Researcher: A lone histidine sits in a loop at this site on the phosphotyrosine protein phosphatase I domain-containing protein from Hyphomicrobiales.

The target is: MRTVLFLCTGNYYRSRFAEELFNFRARADCAGWAAASRGIAVDLGHANVGPIAMATVKALRERGVAFERGDARAPLQLQIADLEAADHIVALKYAEHFPLMGKRFPSYVTAQEAPRIEYWRVDDVDAMTPDEALPLIEEEVDGLMRRLRAA

The starting 93-residue minibinder is: QPPELTRIIIRLRLPGRRFEFRQEANMSAAALLRYFADPRRLAQQGFNALFYHSEEIGVDPDDYVLRRASIRENPDGSVTKTFTFRHRDDPDV

Modelled complex:
Amino acid sequence: MRTVLFLCTGNYYRSRFAEELFNFRARADCAGWAAASRGIAVDLGHANVGPIAMATVKALRERGVAFERGDARAPLQLQIADLEAADHIVALKYAEHFPLMGKRFPSYVTAQEAPRIEYWRVDDVDAMTPDEALPLIEEEVDGLMRRLRAA
Amino acid sequence: QPPELTRIIIRLRLPGRRFEFRQEANMSAAALLRYFADPRRLAQQGFNALFYHSEEIGVDPDDYVLRRASIRENPDGSVTKTFTFRHRDDPDV
């Protein structure tokens, strides 16, 4: 079983959608792969209400992913070990996450043999609404599964 | 428990009804105001607060639309987030 690691800042909204959607669809479309997700800086979202954004839950339900609010885990802080264990790493918004990785994980990003992070350009809520951002994440997730299946 | 938690008051204002809830965060009041200066981040919190408290207050969260959101630091160093909702079927904004 190979692992895709999805990253966003807080592991509350975008990366949770990507993880759950990937795992739901990969069973049929990308066997041998599973997803996990982490937040680069979970502390920045400590004041968020609830363990997961309502927009994520609603979007997953609309796509047939059973996801009850009582089953939601709290956001998880990214650790170096997660980066080392993942077979493929995706950060969802280059403009936000590239500099944040440099700030929070400087030794990783400067290591000569560190695995490369694939950066997407899906905007956060502050640039797009969830109704705009989550379909773009879905498109990128589906495209990723096609690439991983072909390899 | 962290000794520097900031107390947060969450106010939900629905038509004819008002509710308060408590939250704590390991962030200063200044950091909270900076983080939620983005109105879309703050609005997301209003929807989540309504959703996660909906059973307790006896409403269907799908019946409501967020109308206003604000955040302020109180004189005692706590922070208040205020969210005002209208009913979805109400034709006024």

Modeller: Every structure and outcome here is computed, with nothing measured in a lab. Each trial mutates the parent, the best binder so far.

Researcher: If the starting binder acquires D38T and F51W, which way does predicted binding move?

Modeller: Upward, making this the parent. Loop residue T38 gains contact with target D126, which the aspartate may have repelled. In helix 2, the larger W51 ring adds target I52 and V57 to M54 and R69. Either mutation could be responsible.

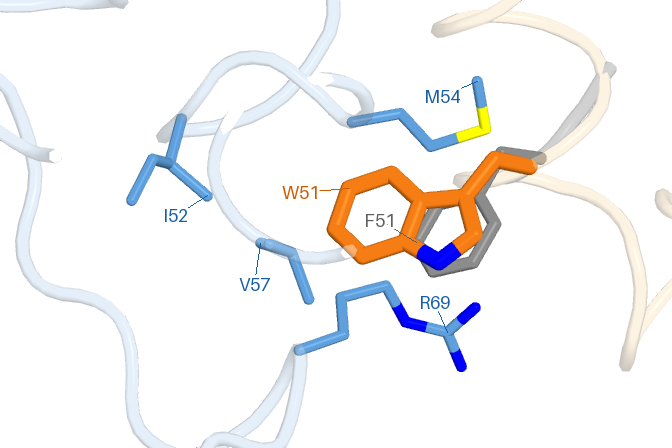
F51W, with the old side chain gray, the new one orange, and target I52, M54, V57 and R69 blue. Dashes in these pictures mark polar contacts in a single prediction; the discussion ignores those that don't recur across predictions.

Researcher: Consider Q45L and N48L in helix 2. Do they raise, lower or preserve predicted binding?

Modeller: They lower it sharply, leaving no reliable pose. In the parent, Q45 hydrogen-bonds to target N48 and the V49 backbone, while binder N48 bonds to target Y12 and the backbone of V49, I52 and M54. Leucine side chains cannot make those bonds, a likely cause.

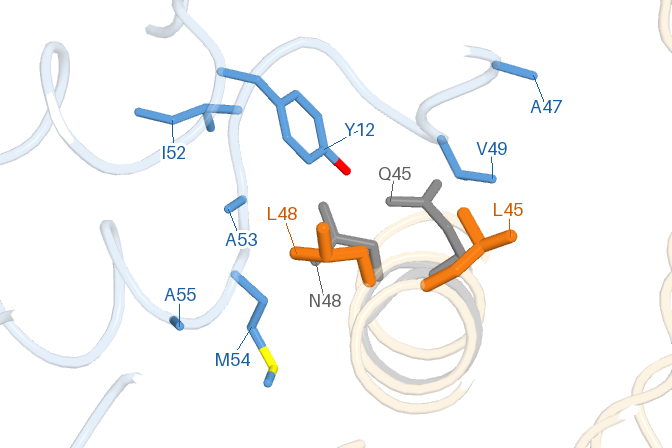
Q45L and N48L laid onto the parent's pose, near target Y12, V49, I52 and M54.

Researcher: M27R, R40V and A49L would impair modelled recognition. True?

Modeller: True, severely. The parent's loop residue M27 grazes target A47. In helix 2, R40 contacts target V125 and D126, and A49 brushes target V49. The variant cannot be placed confidently, so the cause stays unclear.

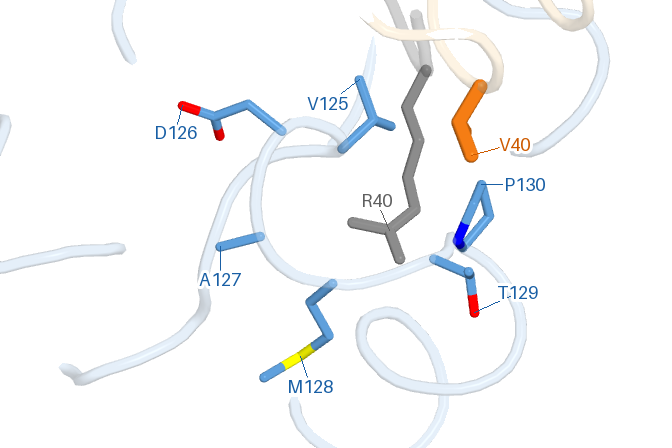
R40V near target V125 and D126.

Researcher: Do Q23F and K81M tighten or loosen the modelled complex?

Modeller: They loosen it greatly, and the pose becomes uncertain. Both original strand residues hydrogen-bond to the target backbone at A47, and Q23 also at N48. Hydrophobic replacements probably leave those backbone groups without partners.

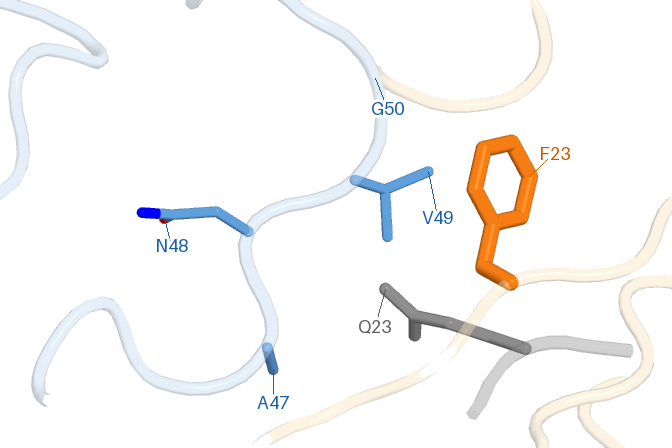
Q23F near target A47 and N48.

Researcher: Does M27Q retain less predicted affinity than the parent?

Modeller: No, about the same, so it is not kept. Glutamine bonds to the target's L44 backbone, but binder R41 loses its salt bridge to target D124, perhaps offsetting that.

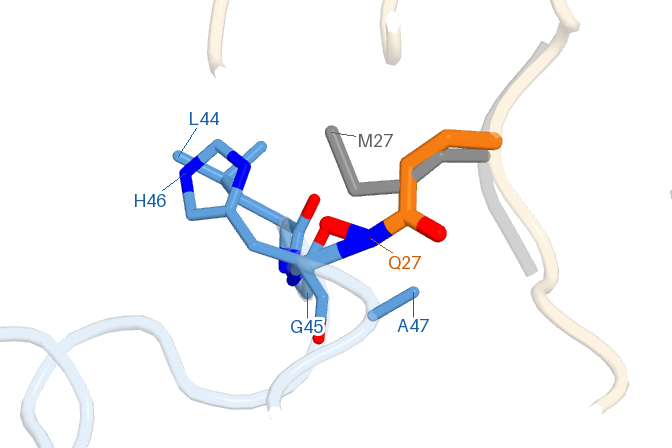
M27Q near target L44 and A47.

Researcher: Suppose the parent acquires M27H, R40F and F47W. Where does predicted binding go?

Modeller: Probably nowhere, and the parent stays. H27 bonds to the target's D43 backbone and touches L44. F40 trades a bond to target D126 for packing on T129, while W47, in helix 2, meets target M54 as phenylalanine does.

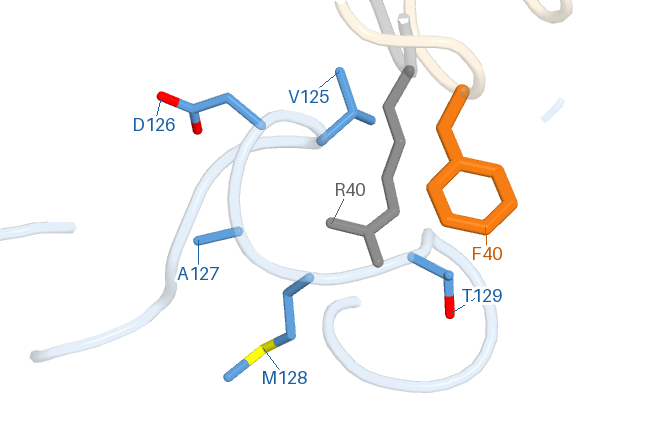
R40F near target V125, D126 and T129.

Researcher: Consider Q23K with W51Y. What happens to predicted binding?

Modeller: It falls. K23 bonds to the target backbone at H46 and N48 instead of A47 and N48, and the smaller Y51 lets go of target I52 and V57. Either shift could matter.

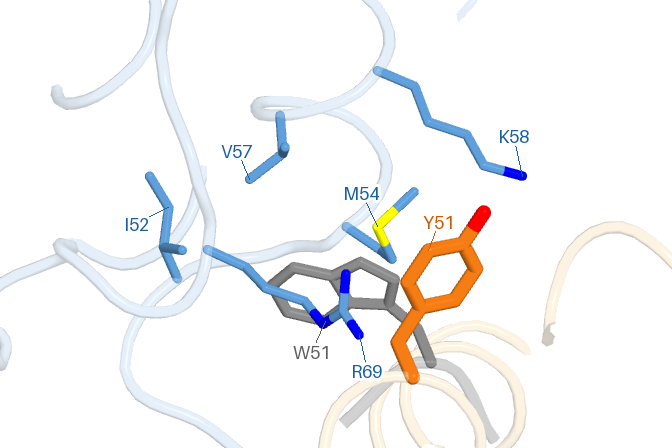
W51Y near target I52, M54, V57 and R69.

Researcher: Y35R, in helix 1, would impair modelled recognition. True?

Modeller: Not true; it improves, and this becomes the parent. Tyrosine has no steady target contact, and arginine only grazes target L44, so the contacts do not explain the gain.

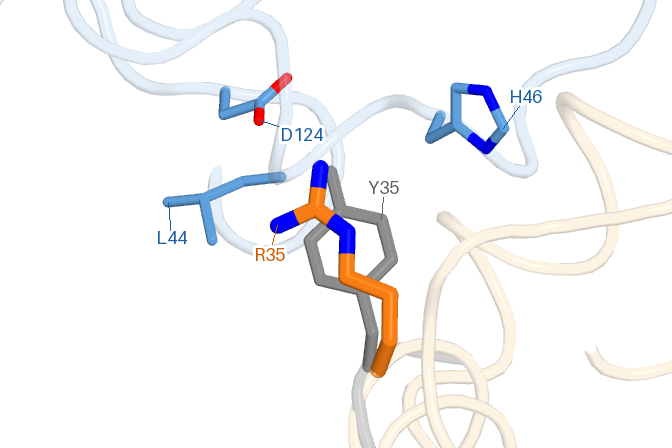
Y35R near target L44, H46 and D124.

Researcher: Do A37S and Q44F tighten or loosen the modelled complex?

Modeller: They tighten it, and both carry forward. Position 37, in helix 1, has no steady contact either way. In helix 2, Q44 touches target Y12 and V125, and F44 adds Y13, A53 and P130. A ring plausibly suits this aromatic and nonpolar patch, though its effect is not isolated.

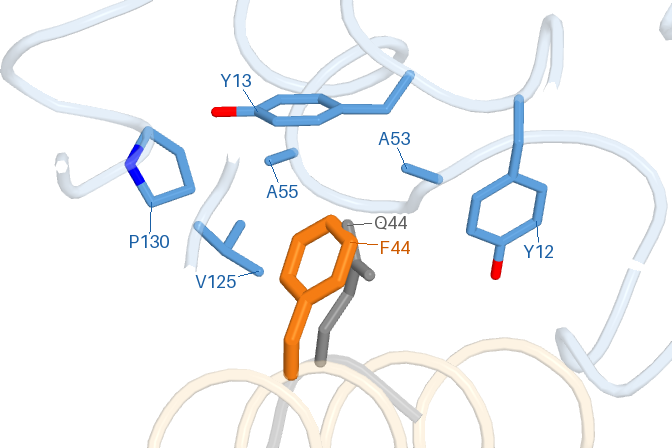
Q44F near target Y12, Y13, A53, V125 and P130.

Researcher: Does a variant with A25T and R35A retain less predicted affinity?

Modeller: No, about as much, so the parent stands. On strand 2, T25 swaps packing on target A47 for a bond to the H46 backbone. A35 gives up the packing and backbone bond that R35 now makes with target L44.

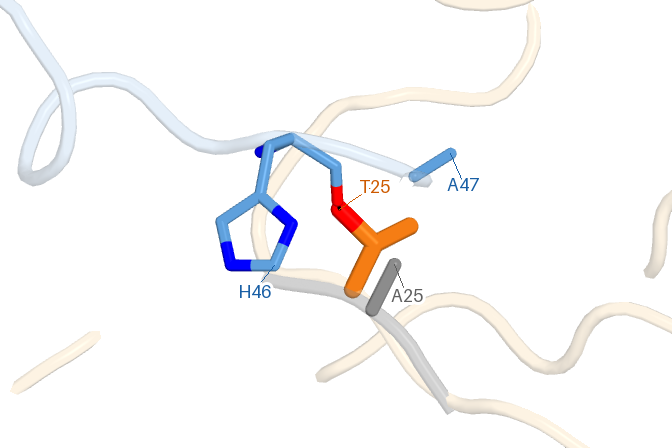
A25T near target H46 and A47.

Researcher: With A25V and F36E, which way would predicted binding move?

Modeller: It stays flat, and neither is kept. V25 reaches target H46 as well as A47, while E36, in helix 1, loses most of phenylalanine's contact with A47. These changes may cancel.

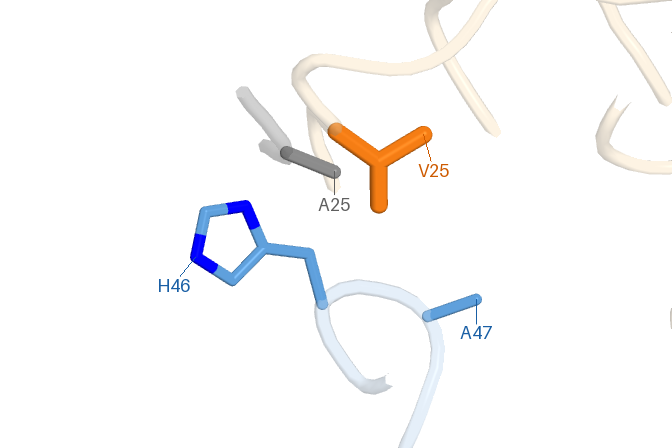
A25V near target H46 and A47.

Researcher: Consider Q1G. Does it raise, lower or preserve predicted binding?

Modeller: It preserves it, leaving the parent unchanged. Neither residue at this end of the binder steadily touches the target.

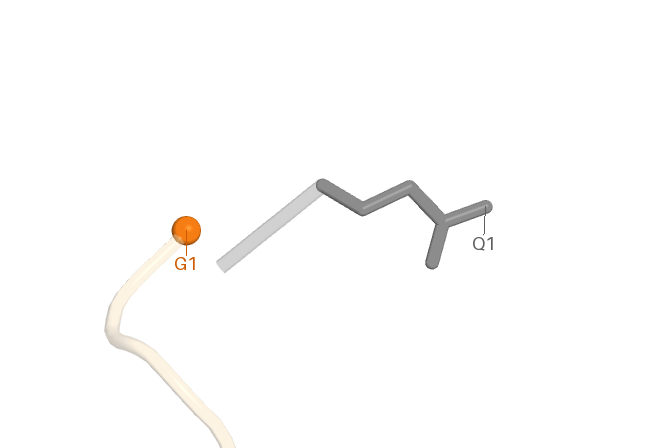
Q1G, with the old binder laid onto the new pose and no target residue close enough to draw.

Researcher: F44N, W51F and E55P, all in helix 2, would impair modelled recognition. True?

Modeller: Not true; it holds steady, and the parent remains. Binder N44 keeps only target V125, F51 keeps tryptophan's contacts, and P55 replaces a salt bridge to target R69 with packing. New hydrogen bonds from binder Q45 and Y52 may compensate.

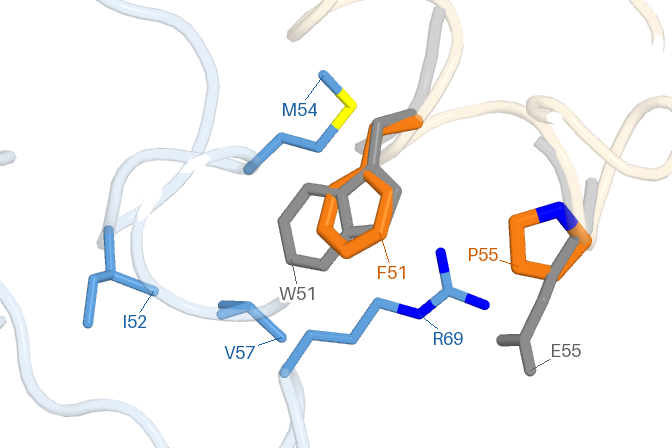
W51F and E55P near target M54, V57 and R69.

Researcher: Do E24H, R35W and T38K tighten or loosen the modelled complex?

Modeller: Neither, so none is kept. H24, on strand 2, loses a faint contact with target H46, W35 loses target L44, and K38 only brushes target D126, where threonine hydrogen-bonds. Binder Q45 regains its bond to target N48, possibly balancing the losses.

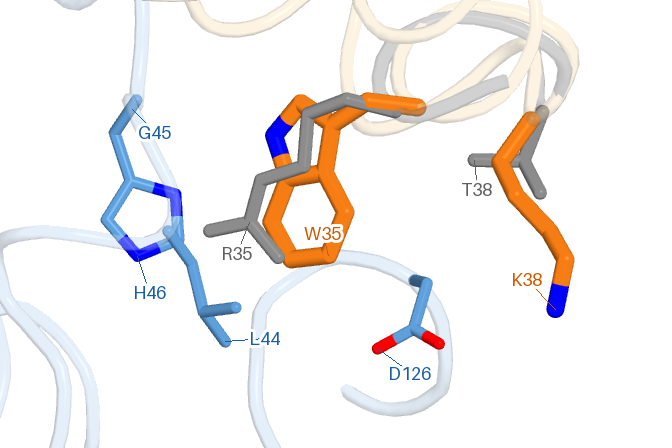
R35W and T38K near target L44, H46 and D126.

Researcher: Does a variant with I10L, N26K and L32I retain less predicted affinity?

Modeller: No, it holds more and becomes the parent. L10 on strand 1 and I32 in helix 1 turn glancing contacts into packing on target V49 and A47, respectively. Loop residue K26 holds target H46 as asparagine does, through packing and its own backbone. A closer nonpolar fit may explain the joint gain.

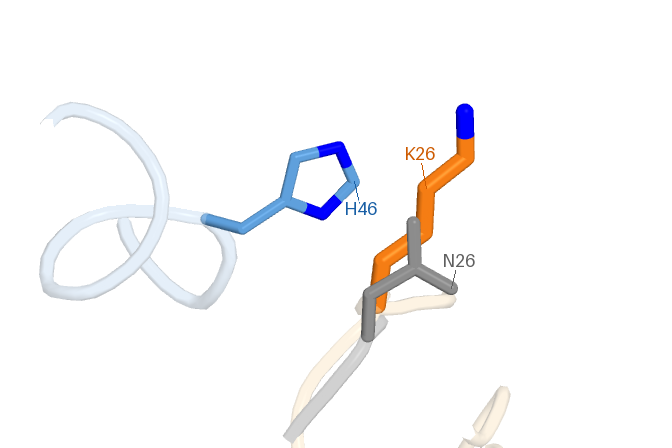
N26K near target H46.

Researcher: If the parent acquires A25N, R40W and F44M, where does predicted binding move?

Modeller: Far downward. N25 still touches target A47, W40 moves from target D126 to V125, T129 and P130, and M44 gains target Y12 but loses A55 and P130. Binder Q23 and K26 also lose their bonds to target A47 and H46, suggesting a disturbed grip on that loop.

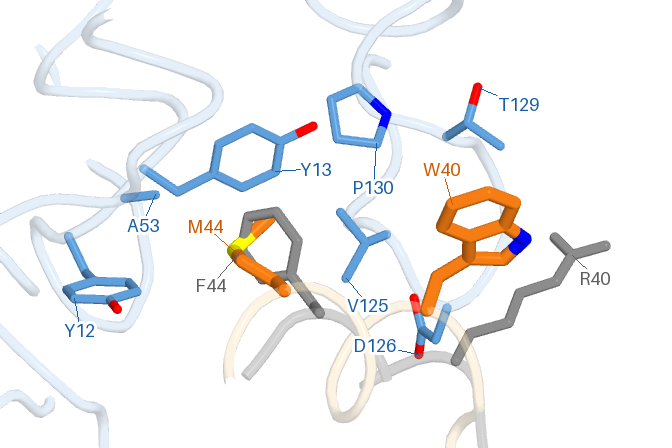
F44M and R40W near target Y13, V125, D126 and P130.

Researcher: Consider Q45M. What does it do to predicted binding?

Modeller: It preserves it, and the parent stays. Methionine gives up the bonds to target N48 and V49 and merely skims that loop. Those bonds seem dispensable here, which points to N48L in the earlier double-leucine loss, though that parent differs.

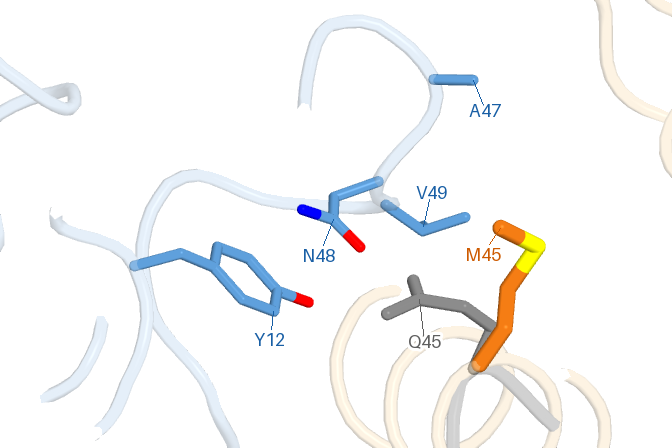
Q45M near target A47, N48 and V49.

Researcher: Which design is best overall?

Modeller: The one carrying I10L, N26K, L32I, Y35R, A37S, D38T, Q44F and F51W. Its predicted binding is far better than the start's, with a confidently modelled interface.

Its sequence is: QPPELTRIILRLRLPGRRFEFRQEAKMSAAAILRRFSTPRRLAFQGFNALWYHSEEIGVDPDDYVLRRASIRENPDGSVTKTFTFRHRDDPDV

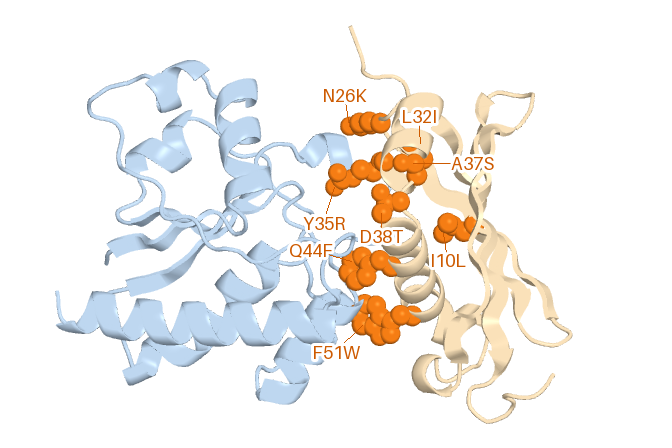
The final complex, with the target pale blue, the binder pale orange and side chains differing from the start as orange spheres.

Researcher: What does this target want from a binder?

Modeller: The predictions favor polar side chains that hydrogen-bond to the target backbone from A47 to M54: binder Q23, K81 and N48, the last also reaching target Y12. Around them, they favor aliphatic L10 and I32 against target V49 and A47, and aromatic F44 and W51 against target Y13, V125, M54 and R69, although one variant replaces both rings without loss. Binder R41 pairs with target D124 and D126, and binder Y52 covers target V49 to P51, but neither is varied. Arginine is favored over tyrosine at binder position 35, while 27 tolerates glutamine and 45 methionine.

The predictions disfavor hydrophobic pairs at binder 23 and 81 or 45 and 48. They also disfavor Q23K with W51Y, M27R with R40V and A49L, and A25N with R40W and F44M. Each warning applies to the combination, since no single mutation is isolated as the cause.